Substitutions in a minibinder against an SMI1/KNR4 family protein

The target, an SMI1/KNR4 family protein from Eubacteriales, or possibly one domain of it: MKLILRLLSIDKIEDFEKIYRMVLPEKYKLFIIEFGGGYFGYANIYSLDNSSNYFIMKHKSFVPNVYLPIADNGCGDFYVLKCNGEYCSDKIYYYTHDSQEITETAYHDILEYLLDVGLKAL

The starting design, a 66-residue minibinder: MALPRLEDFDPSNPVLRIILHSGEREVEIRIDADGNYVSSEDLELSERQVELLELFQAAFAARQRQ

Here is the predicted structure of the unmutated complex.
Amino acid sequence: MKLILRLLSIDKIEDFEKIYRMVLPEKYKLFIIEFGGGYFGYANIYSLDNSSNYFIMKHKSFVPNVYLPIADNGCGDFYVLKCNGEYCSDKIYYYTHDSQEITETAYHDILEYLLDVGLKAL
Amino acid sequence: MALPRLEDFDPSNPVLRIILHSGEREVEIRIDADGNYVSSEDLELSERQVELLELFQAAFAARQRQ
């Protein structure tokens, strides 16, 4: 019996955007529609499903308010999107909990981040 | 011709590990540099899911050749 992967529906993404008053960026939405969230190599990608143990908003309070944490490294640091008002951009930033600093990464979107991080072998 | 299973892989080959959260279930996919894969469940993947996994596999394989 084949398992059809249960994806985060476009309706759930739109509901998330309405509830939290956000416009999520296009590359992030295209990825999350197909996979919903999970581990991609060493990357832990948060879910937009509010019933998930990895629900993205459970981590929101750990970063400054203009950022949306979308992934972590398992050590208390976050990969985040920067939001200007309601509009979030695909560019990936890094939040270091030790210094509480935000630095710009070379990743223009979540796919670039995953291709770099997800390439690590077990 | 049957596709190889993960236990048939050369144990020295690097493996890209992907774990998806589908509701309350976890589904694991392992992909080697040659494009062989195994999953913890029989999967039916969409065309877009296949395209993205192939992109990840191709990038993974290219890095193993460096």

The binder's first strand pairs through backbone hydrogen bonds with the target's Y39 and G41, and a binder loop runs along the target's N-terminal K2, L3 and I4. The binder's helix lies across the target's E34, F35, F40, L114 and L115, and its R63 forms a salt bridge with the target's D116. All the structures described here, and every gain, loss or tie in binding, come from computation rather than measurement.

The first design is L16T+D42Y. On the binder's first strand, L16 grazes the target's G41, G118 and L119, while D42, in the loop, rests against the target's K2 and makes a backbone hydrogen bond to its L3. Against the starting design, the pair likely loses on binding. The complex cannot be modelled with confidence, so there are no new contacts to read and neither substitution can be singled out.

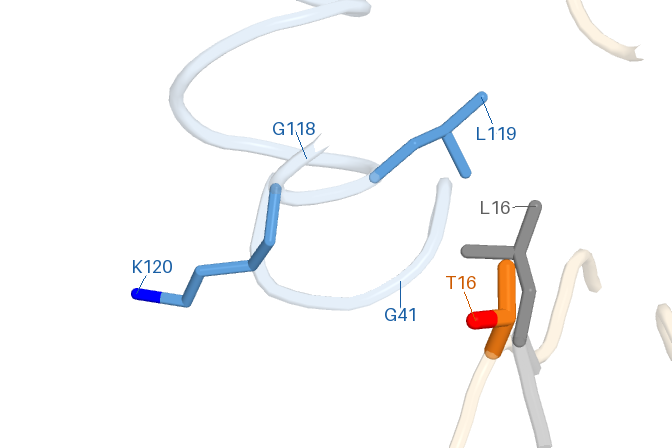
L16T beside the target's G41, G118, L119 and K120, with the old side chain gray, the new one orange and target residues blue. The close-ups each come from a single predicted structure, whose polar contacts are dashed; the description keeps to bonds found in a majority of the models.

Next is R25M+L53A. R25, on the second strand, only brushes the target's L3, and the helix residue L53 sits against the target's F35. The predicted effect is to reduce binding, and the binder's placement becomes uncertain. Alanine may be too short to cover the phenylalanine ring, though the methionine could also contribute.

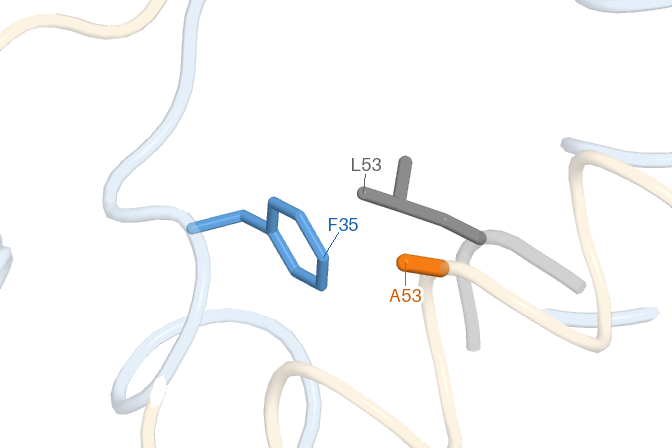
L53A and the target's F35.

L20F+Q49I alters both strand and helix. L20 nestles among the target's L5, F35 and F40, while Q49 lies against the target's E34 and F35 and hydrogen bonds to the E34 backbone. In the model this destabilizes the complex, and no reliable arrangement emerges. Phenylalanine might crowd the space that leucine fills, and isoleucine cannot make glutamine's side-chain hydrogen bond; either could account for the loss.

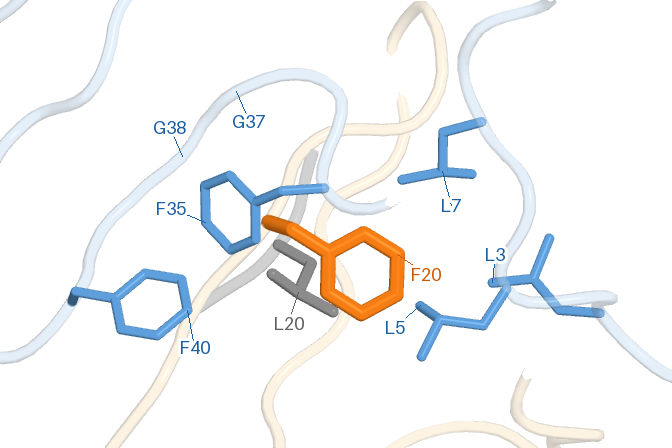
L20F among the target's L3, L5, L7, F35, G37, G38 and F40.

In R25G+L43I, both original residues meet the target's L3, R25 lightly and the loop residue L43 more fully. Against the working design, still the starting sequence, the pair likely ties on binding and is not kept. G25 has no lasting contact with the target, and I43 still leans on L3. The arginine seems dispensable, and isoleucine appears an adequate stand-in for leucine in this setting.

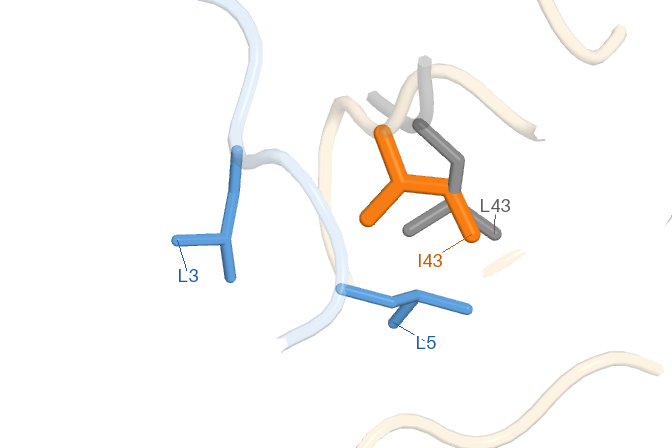
L43I with the target's L3 and L5.

R25K+L52H replaces the same peripheral arginine along with L52, a helix residue lying over the target's E34 and F35. The computed effect on binding is essentially nothing, so the working design stands. K25 settles against the target's L3, and H52 keeps F35 but not E34. Nearby, the binder's L55 reaches the target's L111 while its Q49 slips off F35. These gains and losses may simply cancel.

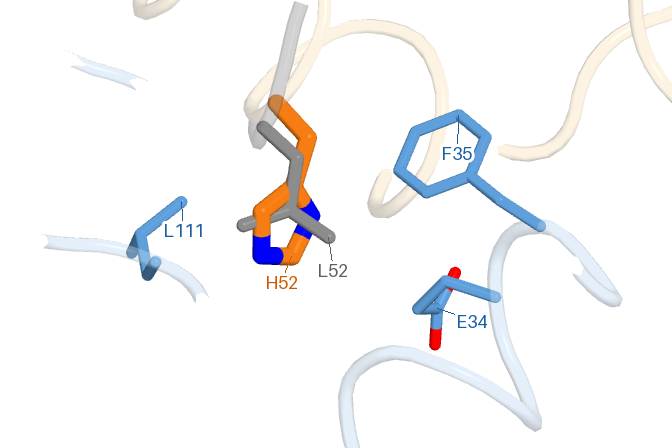
L52H with the target's E34, F35 and L111.

L52A tests that helix position alone, removing most of the side chain that covers the target's E34 and F35. It is predicted to destabilize the complex, and the model no longer docks the binder convincingly. Since histidine was tolerated, the position probably needs enough bulk to reach F35, without strictly requiring leucine.

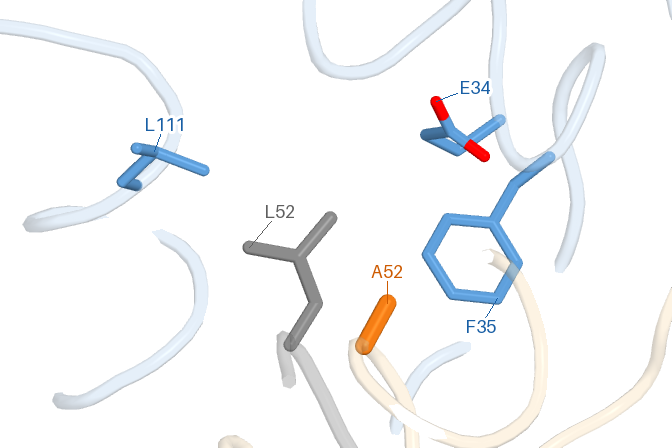
L52A with the target's E34, F35 and L111.

H21F+L52I combines another substitution there with one on the first strand, where H21 lies against the target's G38, Y39 and Y54. The pair likely wins on binding by a large margin and becomes the working design. F21 keeps those neighbours and adds the target's G37, through both packing and a backbone hydrogen bond. I52 now meets the target's F31 as well as F35, although the binder's F60 loses the target's A121. A nonpolar ring plausibly suits the flat glycine and tyrosine surface, and isoleucine the two phenylalanines, but the credit cannot be divided between them.

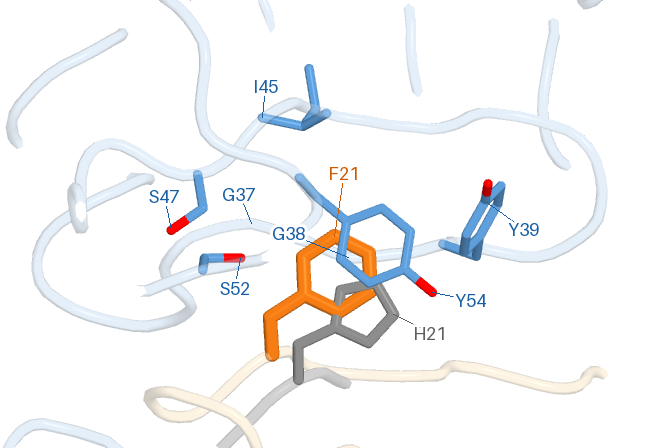
H21F against the target's G37, G38, Y39, I45, S47, S52 and Y54.

F21T exchanges the ring that covers the target's G37, G38, Y39 and Y54 for a small polar side chain. Relative to the new working design, its predicted effect is to reduce binding. T21 retains the backbone hydrogen bond to G37 and adds a side-chain bond to that residue's backbone, and the binder's S22 and R25 pick up the target's L7 and L3. The packing at position 21 is gone, however, which suggests that covering the tyrosines is worth more than the extra hydrogen bond.

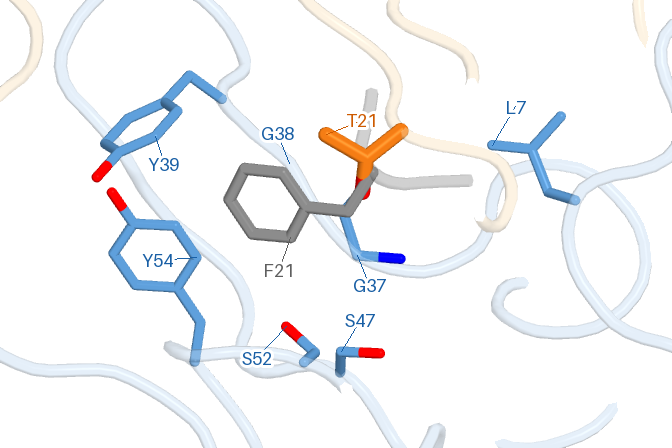
F21T with the target's L7, G37, G38, Y39, S47, S52 and Y54.

F21R+L55W replaces the same ring together with L55, a helix residue at the fringe of the target's L111 and L115. The prediction is a severely destabilized complex, with no trustworthy binding geometry. A flexible, charged arginine is probably a poor match for the surface phenylalanine covers, and tryptophan may be too large for its place, but the two effects are not separated.

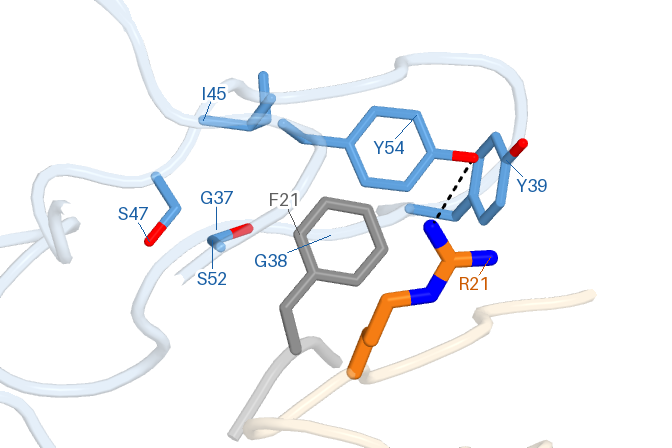
F21R with the target's G37, G38, Y39, I45, S47, S52 and Y54.

I19V+S22R stays on the first strand. I19 pairs through its backbone with the target's Y39, and S22 has no persistent target contact in the working design. This pair likely wins on binding, and both substitutions are carried forward. V19 keeps the pairing and also leans on Y39. R22 stretches along the target's L3, L5 and R6 and hydrogen bonds to the backbone of its I4. Arginine's long aliphatic stem and polar tip could explain the gain, though this design alone does not isolate it.

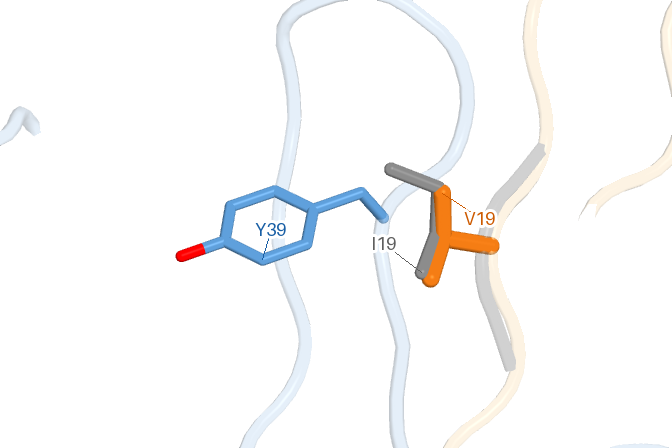
I19V beside the target's Y39.

V27I adds a methyl group on the second strand, at a residue with no regular contact with the target. Its computed effect is to improve binding, and it joins the working design. I27 itself only skims the target's L3 and L5. Around it, the binder's R22 gains the target's L8 and a hydrogen bond to the F35 backbone, and the binder's Q49 gains a hydrogen bond to the target's E34, while the binder's L45 loses L5. The benefit may be indirect, with the extra bulk settling neighbouring side chains.

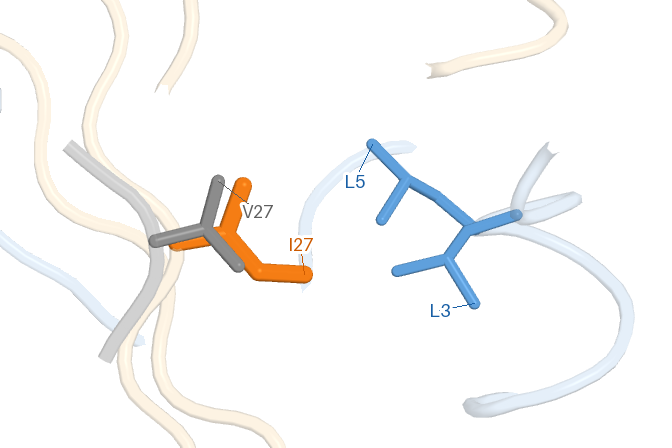
V27I near the target's L3 and L5.

In L43I+F56L, the loop leucine being replaced lies on the target's L3 and L5, and the helix phenylalanine spans the target's F40, L111, L114 and L115. The modelled complex is strongly destabilized. I43 makes only glancing contact with the target's K2 and L3, and L56 holds on to L115 alone. The binder's R22 also loses its links to L8 and F35, and its E41 leaves L3. New contacts from the binder's E44, L55 and R63 apparently cannot offset thinner packing in both regions.

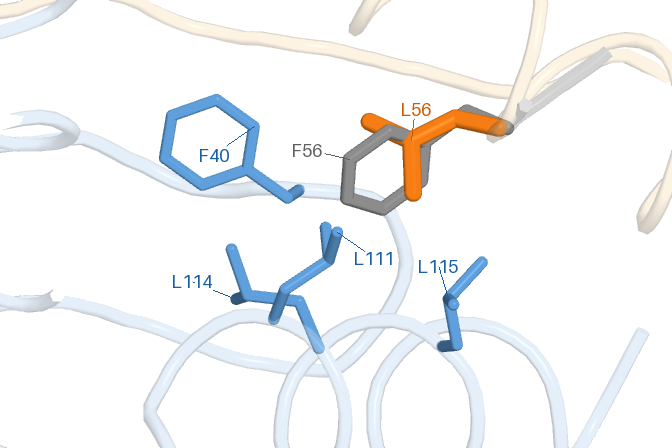
F56L with the target's F40, L111, L114 and L115.

V19I+L55I restores isoleucine at the strand position paired with the target's Y39 and alters the leucine that skirts its L111 and L115. Against the working design, it likely ties on binding and is set aside. I19 keeps the backbone pairing, I55 rests on L115, and the binder's F60 reaches the target's L122. These conservative exchanges seem to matter little.

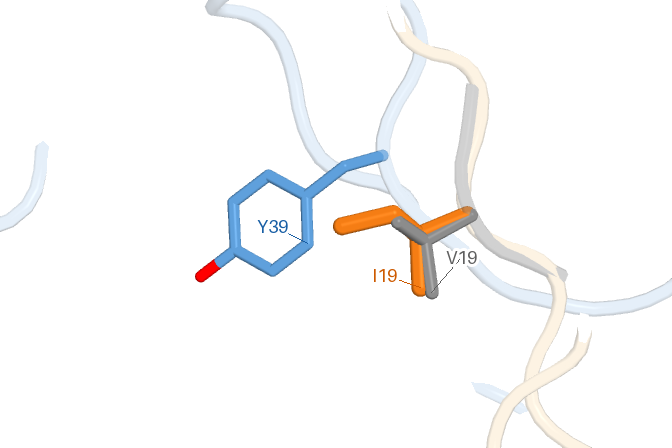
V19I and the target's Y39.

F56L now comes alone, removing the ring that bridges the target's F40, L111, L114 and L115. It is predicted to reduce binding. L56 again reaches only L115. The binder's L55 moves onto L111 and L115 and its R63 bonds to the L115 backbone, but its L43 loses the target's L3 and its Q49 loses a hydrogen bond to E34. Leucine is probably too small to fill this hydrophobic patch. The loss is milder than with L43I included, so that substitution, tolerated earlier, may carry a cost in the present background.

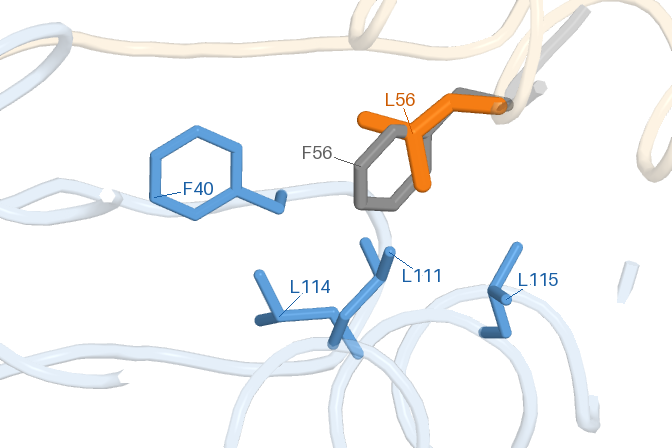
F56L alone, with the target's F40, L111, L114 and L115.

E41F+E44Q replaces two loop glutamates. E41 lies against the target's L3, and E44 lies along its K2 and I4 with a backbone hydrogen bond to L3. By prediction, the pair destabilizes the complex. F41 finds no stable partner. Q44 keeps L3 and I4 and adds a backbone bond to the target's L5, but loses K2, and the binder's R22 lets go of the target's L8. Removing negative charge near K2 and the target's amino terminus may be unfavourable, although neither substitution is tested alone.

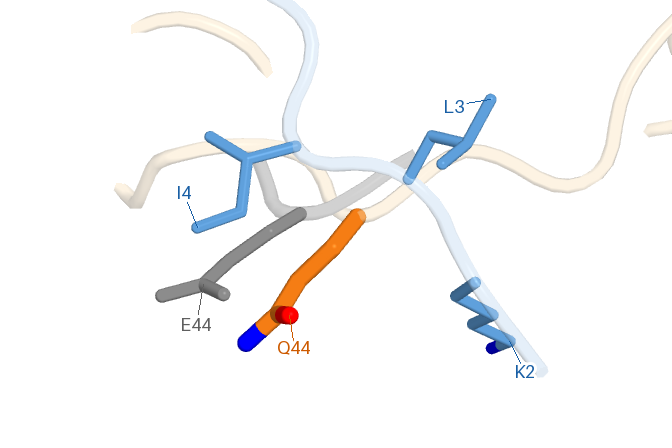
E44Q beside the target's K2, L3 and I4.

Q49Y replaces a helix glutamine that by now fits against the target's L5, E34 and F35 and hydrogen bonds to both the backbone and side chain of E34. Against the working design, it likely loses heavily on binding, and the model cannot place the binder with any assurance. A rigid tyrosine probably neither fits this space nor reproduces the amide's bonds, a reading consistent with the earlier loss in the design containing Q49I.

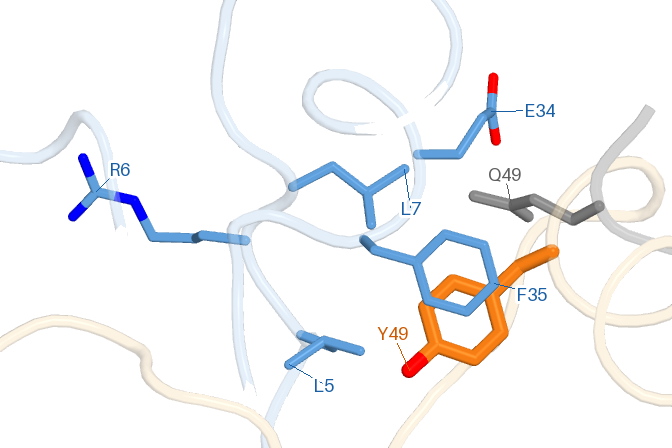
Q49Y among the target's L5, R6, L7, E34 and F35.

V19I on its own revisits the strand residue whose backbone pairs with the target's Y39. It does essentially nothing to predicted binding, and valine stays. I19 makes the same backbone hydrogen bond, so either branched side chain appears to serve. This points to S22R as the likelier source of the gain from I19V+S22R.

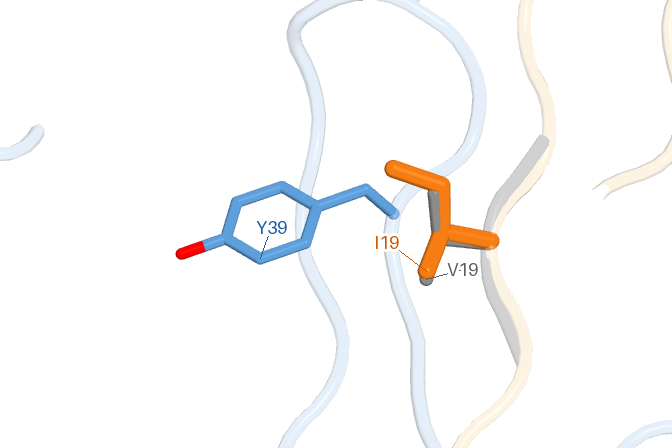
V19I alone, beside the target's Y39.

The best design overall carries I19V+H21F+S22R+V27I+L52I. Its interface is modelled with confidence, and it is predicted to bind far better than the start. Its sequence: MALPRLEDFDPSNPVLRIVLFRGEREIEIRIDADGNYVSSEDLELSERQVEILELFQAAFAARQRQ

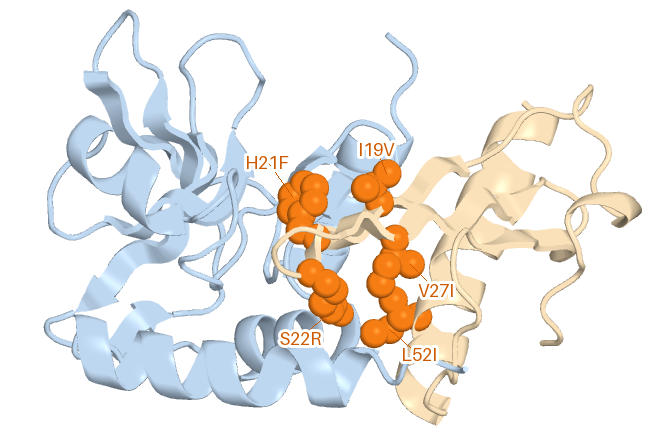
The final complex, with the target pale blue, the binder pale orange and the side chains that differ from the start as orange spheres.

The predictions favor a binder strand that pairs with the target's G37, Y39 and G41. On that strand, position 19 takes valine or isoleucine, and leucine at 20 sits against the target's F35 and F40. Position 21 does best with phenylalanine over the target's Y39 and Y54. Arginine at 22 reaches the target's L5 and L8 and hydrogen bonds to its S9 and F35, apparently helped by isoleucine at binder position 27. The binder's loop from 41 to 44 follows the target's N-terminus, and no substitution tried there improves on its acidic residues and leucine.

On the binder's helix, the predictions favor glutamine at 49 for the target's E34, side chains as substantial as isoleucine and leucine at 52 and 53 for its F35, and phenylalanine at 56 for the patch formed by its F40, L111, L114 and L115. The binder's F60 and R63 complete the interface at the target's L119 and D116, though neither is varied, and binder position 25 appears permissive. The changes to avoid are shrinking the side chains at 21, 52 or 56, trading hydrophobic coverage for an extra hydrogen bond, and putting a bulky ring in place of the glutamine at 49.